Nanobody variants against a cobalamin-dependent methionine synthase-like protein

Target, the cobalamin-dependent methionine synthase-like protein of Alkalibaculum bacchi: MEKRIFTEIPFVIDLEVLNERMKLRNNKRMLETLEELIKQAEAVAKPKAIYIEALIQELKEDYITIGETQFNSKNLAENVKGVDMVFPYIITSGVEVEALTKEMDDLLDQFLFDGIKTEILLCATDFISQDIKNKYGYEEITYEIPGSLEGWDMLEQKKLFALFGDVEGDIGVKLSDSNIMYPGKSVSGIYFRKVE

Starting nanobody, numbered sequentially along the chain: QVQLVESGGGLVQAGGSLRLSCAASGRTDEIGTMGWFRQAPGKERESVAAISRSGSRTHYADSVKGRFTISRDNSKNTVYLQMNSLKPEDTAVYYCAARGLIRTGPAGGWDYWGQGTQVTVSS

A model of the two together, with the target as the first chain:
């Protein structure tokens, strides 16, 4: 299993994306505040990710094995039929931009900045999924997430993290005992080629 | 749906310049960020530059920073890549790409791609 670590993922924040997603309806004052907050985020943000290039070691009706770790889910096993390689991932907006949140007391600023952090995370996921597609020549990629896929228990997120070793040291992401990631704008799961 | 068509590729001597254009057509109101990628023979496709819908925010790969400039004219639905001080290692097929404004999950990436235009830089 080969690990890939990214510590400063490039991103471009599109103001019109934020306007639409947060339903700001072109409110000039909100957009002006948003631009100022984007500049603050751009000055510090270092979105990060780690992913593994892994062959599926075992594929059975009700589990798959990646490395030495067994993931128990019938639906996961069904959804990865037809692929031989999977890409477990953890992607984050990063501790740097999250630290700025602690300095914000204004509720409007907090709301707008939450939207900015989400966009940074989504840019990072776009970058990583495209990196995988570029490397392997895939046309489309899909994903599954512990706790989101029916029949794949959220508690298995700890098994997913265990594949990576020192995640906090590599990309600054912690997983709590209750399966909550810090920074909160982080995602984890498994990418794989979309089978036609 | 969106179609992207590149133009402006060709053969140029090292130190020279080229300007690539990418015209977008179709449902251009759904396009957000646009950018350029390139792929040299035997190499992975790589990002070169990106520009936000308004044109106010850009990003460049380190290998082209200071030499290439991305720009956008929304009245013509066209994005440009001005390439100055070209080097033989810039030889590649250059692809225009675009993201949609709205995405809902972590498997996004770049939704629309052009056919590519060849850039060859001779020494």
């Amino acid at each position: 299993m080969e690990k890939r670590i990214f510590t400063e993922i490039p991103f471009v924040i599109d103001l019109e994306v934020l306007n639409e997603r947060m339903k700001l309806r072109n409110n000039k004052r909100m957009l002006e505040t948003l631009e100022e907050l984007i500049k603050q985020a751009e000055a510090v943000a270092k979105p990060k990710a780690i992913y593994i290039e892994a062959l599926i070691q075992e594929l059975k009706e009700d589990y798959i094995t990646i490395g030495e770790t067994q993931f128990n889910s019938k639906n996961l096993a069904e959804n990865v039929k037809g692929v031989d390689m999977v890409f477990p991932y953890i992607i984050t907006s990063g501790v740097e931009v999250e630290a700025l949140t602690k300095e914000m007391d204004d509720l409007l600023d907090q709301f707008l900045f939450d939207g900015i952090k989400t966009e940074i995370l989504l840019c990072a996921t776009d970058f990583i999924s495209q990196d995988i597609k570029n490397k392997y020549g895939y046309e489309e990629i899909t994903y599954e997430i512990p706790g989101s896929l029916e029949g794949w228990d959220m508690l298995e997120q700890k098994k997913l993290f265990a594949l990576f070793g020192d995640v906090e040291g590599d990309i600054g992401v912690k997983l709590s005992d209750s399966n909550i990631m810090y920074p909160g704008k982080s995602v984890s799961g498994i990418y794989f080629r979309k089978v036609e | 749906q969106v179609q992207l068509v590149e133009s402006g590729g060709g053969l140029v001597q090292a130190g020279g310049s080229l300007r690539l254009s990418c015209a977008a057509s179709g449902r251009t109101d759904e396009i957000g960020t646009m950018g350029w990628f390139r792929q040299a023979p035997g190499k992975e496709r790589e990002s070169v530059a990106a520009i936000s819908r308004s044109g106010s925010r850009t990003h460049y790969a380190d290998s082209v920073k200071g030499r290439f400039t991305i720009s956008r004219d929304n009245s013509k639905n066209t994005v440009y890549l001005q390439m100055n001080s070209l080097k033989p290692e810039d030889t590649a097929v250059y692809y225009c790409a675009a993201r949609g404004l709205i995405r809902t999950g972590p498997a996004g990436g770049w939704d629309y791609w052009g056919q590519g235009t060849q850039v060859t830089v001779s020494s």

All structures and binding outcomes reported here were computed, not measured.

(1) For the R53N+R57Y variant, predicted affinity declined sharply, and the starting design remained the running best. In the binder's CDR2, Arg53 had formed a salt bridge with target Glu16, and Arg57 with target Glu42. The variant could not be placed reliably, but its neutral side chains could not have kept this charge pairing, a plausible cause of the decline.

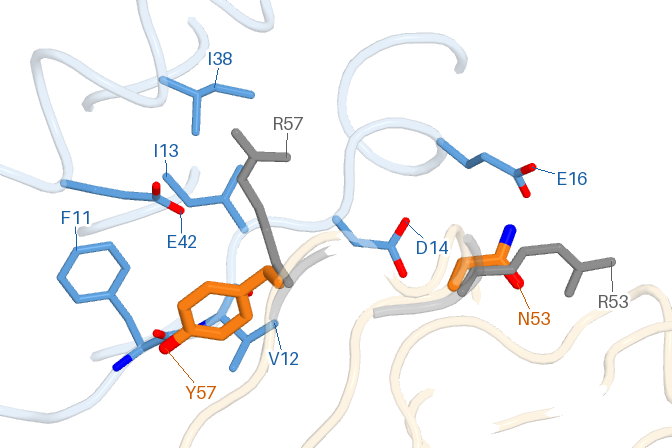
R53N+R57Y overlaid on the earlier pose near target Asp14, Glu16 and Glu42, with old side chains gray, new ones orange and target residues blue. The close-ups each come from a single predicted structure, whose polar contacts are dashed; the description keeps to bonds found in a majority of the models.

(2) I102M+R103S was a large predicted loss for binding and was discarded. In CDR3, Ile102 had only grazed target Glu20, whereas Arg103 had paired with target Glu119 and Asp126 and rested against Leu122. No dependable complex emerged. Serine lacks arginine's reach and charge, making R103S the likelier cause, although it was not tested alone.

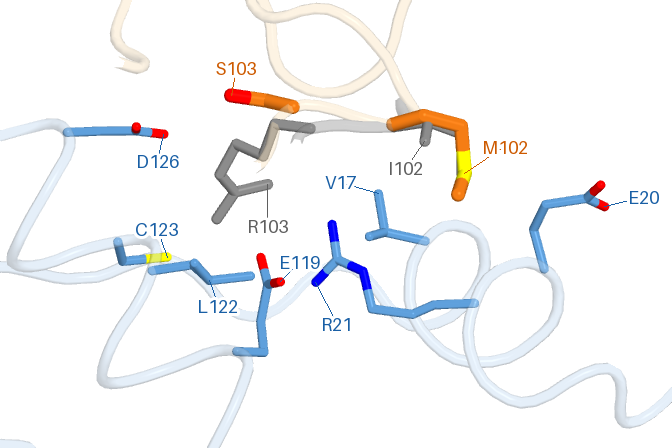
I102M+R103S with target Glu20, Glu119, Leu122 and Asp126.

(3) For the R57W+R103Y variant, binding was expected to be far weaker than the running best's, and neither edit was kept. Its position on the target was unresolved. Aromatic rings offer packing surface, but they presumably could not replace the binder arginines' attraction to target Glu42, Glu119 and Asp126.

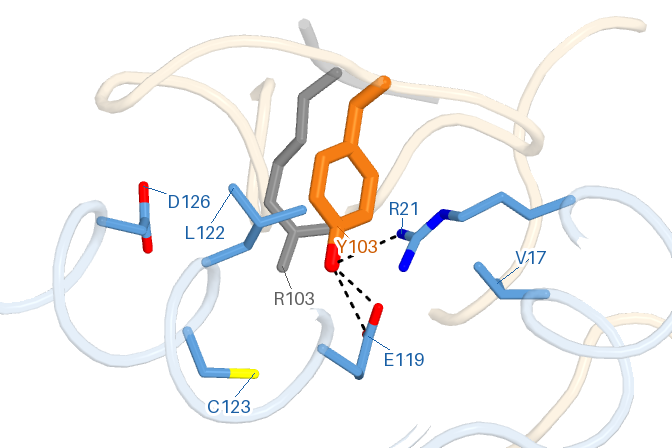
R103Y with target Glu119, Leu122 and Asp126.

(4) Next, G100E+P106Y was examined. Modelled binding was greatly enhanced, and this variant became the running best. Binder position 100 made no lasting contact with either side chain. Pro106 had lain against target Thr125 and Tyr143, with a backbone hydrogen bond to Tyr191. Tyr106 kept these, extended to target Leu122, Ile145 and Val187, and added a backbone hydrogen bond to Tyr143. Binder Ala107 also gained contact with target Tyr191, and Gly108 bonded to target Lys133. Fuller coverage of this largely hydrophobic patch probably helped, though a contribution from G100E could not be excluded.

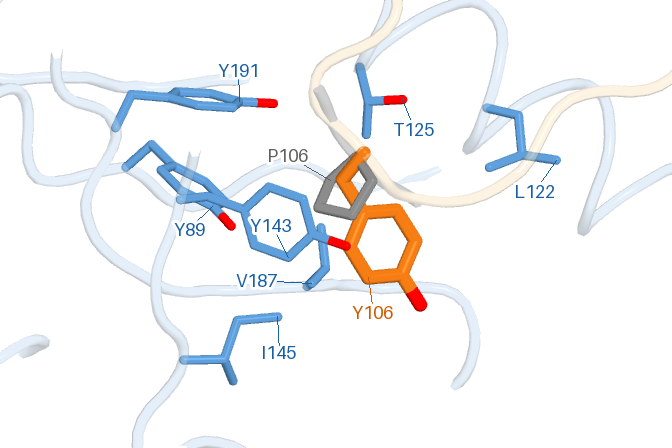
P106Y with target Leu122, Thr125, Tyr143, Ile145, Val187 and Tyr191.

(5) Applied to this binder, G105W+Y106K was predicted to be highly detrimental and was dropped. Gly105 had only brushed the target, and Trp105 formed a backbone hydrogen bond to target Tyr143. Lys106, however, held no stable contact in place of the tyrosine's, and binder Ala107 and Gly109 lost links to target Tyr191 and Ser129, respectively. The bulky tryptophan may have reshaped the loop, but the edits' effects were not separable.

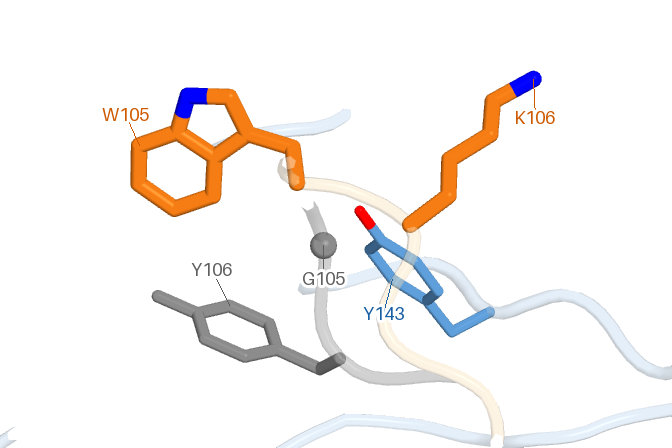
G105W+Y106K near target Tyr143, with the old binder overlaid on the new pose.

(6) For the Y106S+G108S variant, computed affinity fell steeply, leaving the running best unchanged. Binder Ser108 preserved the glycine's backbone hydrogen bond to target Lys133. Ser106 touched only target Tyr143 and Tyr191, giving up the tyrosine's wider packing and backbone bonds. The small serine apparently offered nothing in exchange.

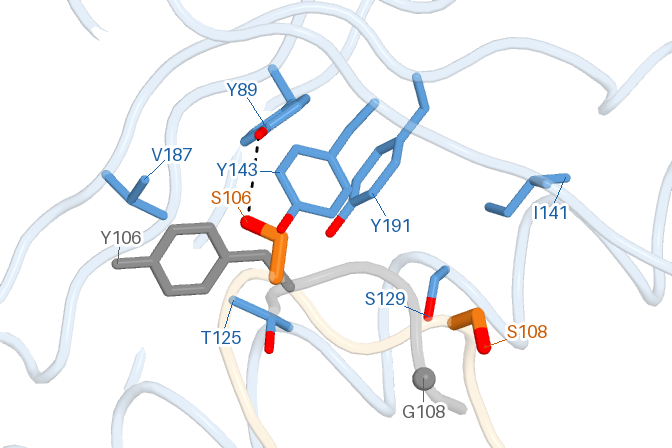
Y106S+G108S with target Thr125, Ser129, Tyr143, Val187 and Tyr191.

(7) S52I+G105A was a major loss for predicted binding and was not retained. Binder Ile52 added target Val12 to the serine's contact with Asp14, while Ala105, like the glycine, scarcely met the target. Elsewhere, binder Arg53 lost its backbone bond to target Asp14, Arg57 its packing on Ile38, and Gly109 its bond to Ser129. The added bulk may have shifted both loops.

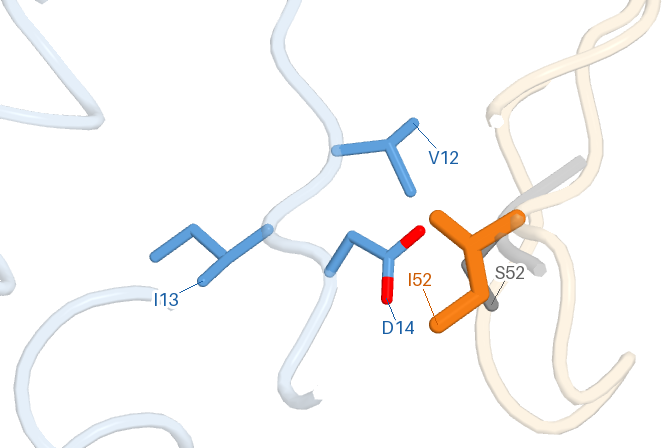
S52I with target Val12, Ile13 and Asp14.

(8) For the E30R+Y106K variant, binding was expected to be stronger than the running best's, and both edits were carried forward. Binder position 30, in CDR1, had no persistent contact before or after. Lys106 gave up most of the tyrosine's packing but stayed against target Tyr143, hydrogen-bonded to its backbone and formed a salt bridge with Glu144. The gain came although binder Ala107 lost its packing and Arg103 approached the like-charged target Arg21. Because Y106K had also appeared in variant 5, its effect evidently depended on the accompanying edit. Arg30 may have helped through long-range attraction to this acidic target.

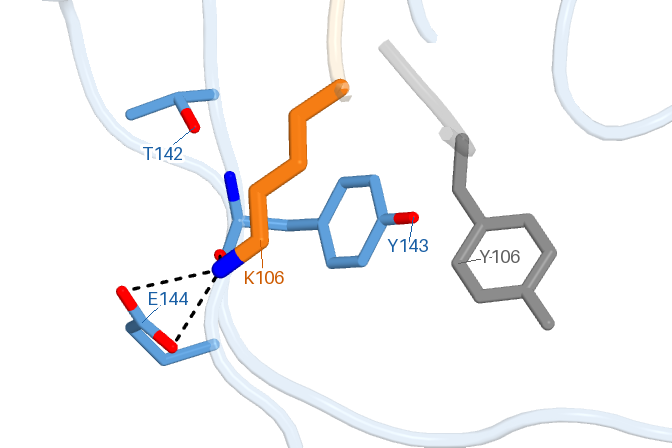
Y106K with target Thr142, Tyr143 and Glu144, the old binder overlaid on the new pose.

(9) R99Y+G108N was then examined. Predicted binding was greatly diminished, and the pair was rejected. Binder Tyr99 still lay against target Asp126 but lacked the arginine's salt bridge. Asn108 kept the bond to target Lys133 and added one to the Ile141 backbone, while binder Arg45 and Lys106 lost hydrogen bonds to target Asn134 and Tyr143, respectively. Losing the charge pair may have outweighed the new contacts.

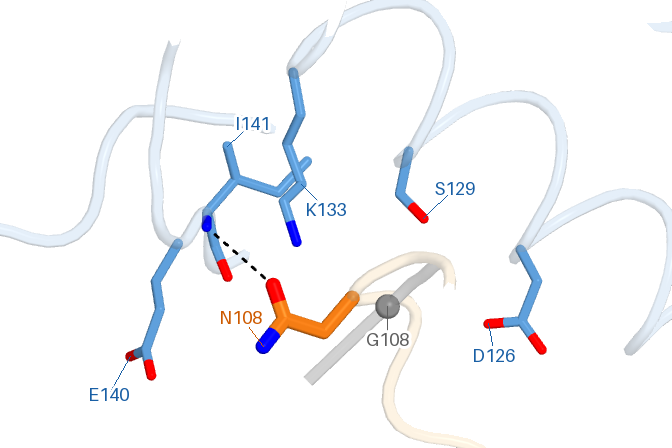
G108N with target Ser129, Lys133 and Ile141.

(10) In this binder, I51V+G109D was predicted to be strongly detrimental, so the running best stood. Ile51 had been marginal to the interface, near target Val12, and Gly109 had skimmed target Asp126, Ser129, Gln130 and Lys133. No trustworthy pose was obtained. Aspartate may have crowded this helix or been repelled by Asp126.

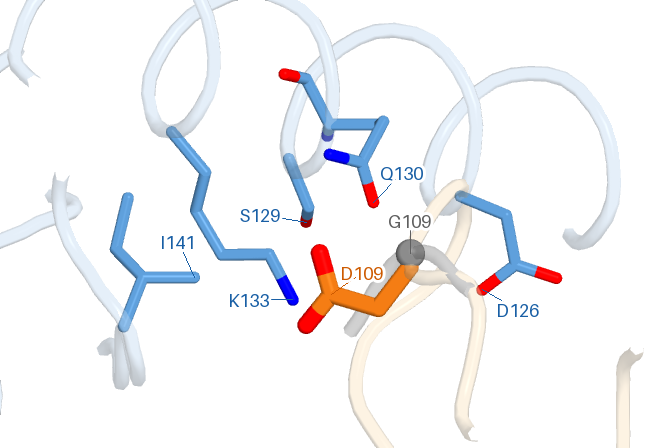
G109D overlaid on the earlier pose near target Asp126, Ser129, Gln130 and Lys133.

(11) For the R57S+K106H variant, modelled affinity dropped substantially, and it was set aside. Binder Ser57 touched target Val12 and Ile13 and hydrogen-bonded to the Ile13 backbone and Glu42, but lost the arginine's salt bridge and Ile38 contact. His106 packed against target Thr125, Tyr143 and Val187 and bonded to Tyr191, without the lysine's salt bridge to Glu144. Neutral contacts seemed a poor substitute for the charge pairs.

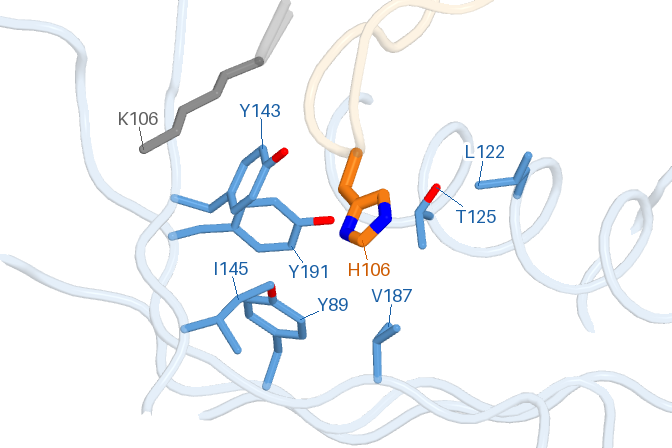
K106H with target Thr125, Tyr143, Val187 and Tyr191, the old binder overlaid on the new pose.

(12) S52A+G109R was a large loss for computed binding and was not adopted. Binder Ser52 had sat against target Asp14, and Gly109 beside the helix bearing target Asp126 and Lys133. The variant's placement was uncertain. Since variants with either charge at 109 fared badly, limited room or a need for glycine's flexibility was a simpler explanation than charge, though each carried a second edit.

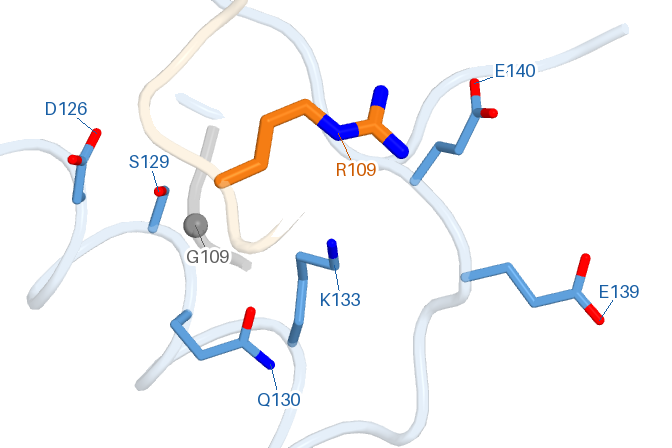
G109R with target Asp126, Ser129, Gln130 and Lys133.

(13) For the I102E+R103Y variant, binding was expected to be much weaker than the running best's, and the edits were discarded. No reliable structure resulted. Binder Ile102 had by now packed against target Glu20, which a glutamate would probably repel. Tyr103 would relieve the arginine's proximity to target Arg21 but forfeit its salt bridges to Glu119 and Asp126.

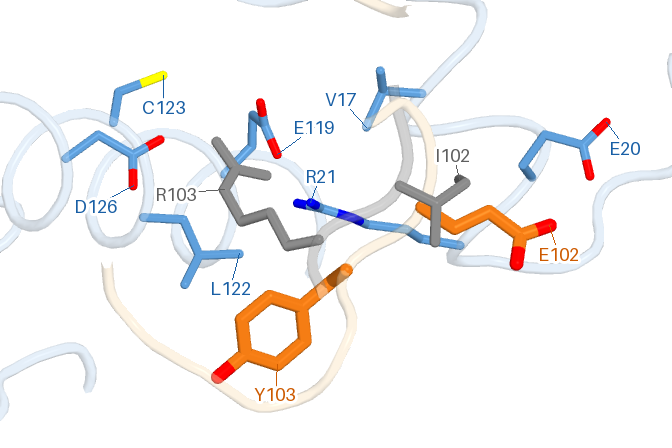
I102E+R103Y with target Glu20, Arg21, Glu119 and Asp126.

(14) Here R53K+R99K was examined. Predicted binding was enhanced, and the variant became the running best. Binder Lys53 kept the backbone bond to target Asp14 and the packing on Glu16, though not the salt bridge. Lys99 retained its predecessor's salt bridge to target Asp126. Binder Lys106 and Gly108 gained backbone bonds to target Tyr143 and Ser129, respectively, and Ala107 regained contact with Ile141. The edited sites did not themselves explain the gain, which may have reflected better seating of CDR3.

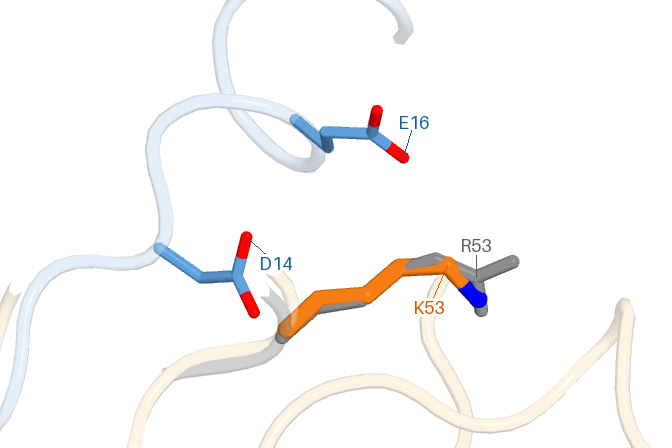
R53K with target Asp14 and Glu16.

(15) Applied to this binder, G32D+I102N was predicted to be very detrimental and was not kept. Gly32, in CDR1, had lain just within reach of target Asp14, and Ile102 against target Glu20. The complex could not be modelled with confidence. Repulsion between the aspartates and loss of the isoleucine's packing were both plausible causes.

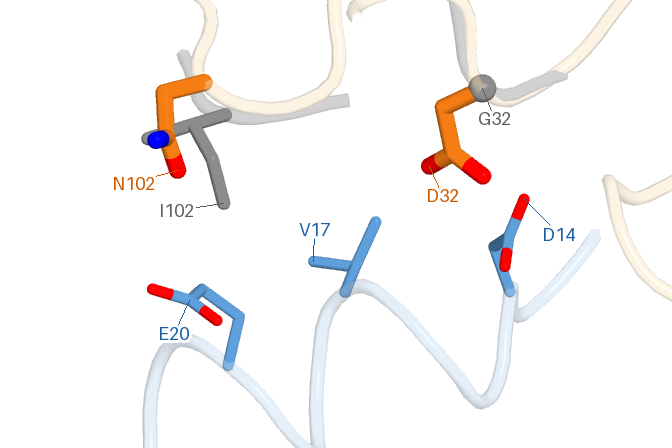
G32D+I102N overlaid on the earlier pose near target Asp14, Val17 and Glu20.

Variant 14 was the best design overall. It differed from the start by E30R+R53K+R99K+G100E+P106K, had a confidently modelled interface and was predicted to bind far better.

Final sequence: QVQLVESGGGLVQAGGSLRLSCAASGRTDRIGTMGWFRQAPGKERESVAAISKSGSRTHYADSVKGRFTISRDNSKNTVYLQMNSLKPEDTAVYYCAAKELIRTGKAGGWDYWGQGTQVTVSS

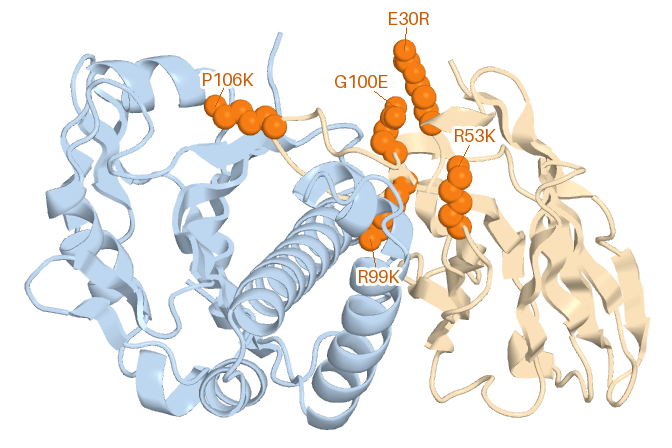
The whole final complex, with the target pale blue, the binder pale orange and side chains that differ from the start as orange spheres.

Because edits were always paired, preferences at single positions remained inferences. The predictions favored positive binder side chains facing the target's acidic residues: Arg57 at Glu42, lysine or arginine at 99 beside Asp126, and Arg103 at Glu119 and Asp126. Lysine or arginine also suited position 53 near target Glu16, where the salt bridge itself was dispensable. Position 106 did well with either a tyrosine covering the patch around target Tyr143 or, alongside Arg30, a lysine reaching Glu144.

Packing came from binder Leu101 and Ile102 against target Glu16, Val17 and Glu20, and from binder Phe37, Trp110 and Trp113 around target Gln130, while framework Arg45 bonded to target Asn134. Of these, only Ile102 was varied. The predictions also favored keeping binder Ser52 and the glycines at 105, 108 and 109, the last two bonding to the target helix through the backbone. They disfavored neutral residues at 53, 57, 99 or 103, added bulk at these glycines, and acidic side chains near target Asp14, Glu20 or Asp126.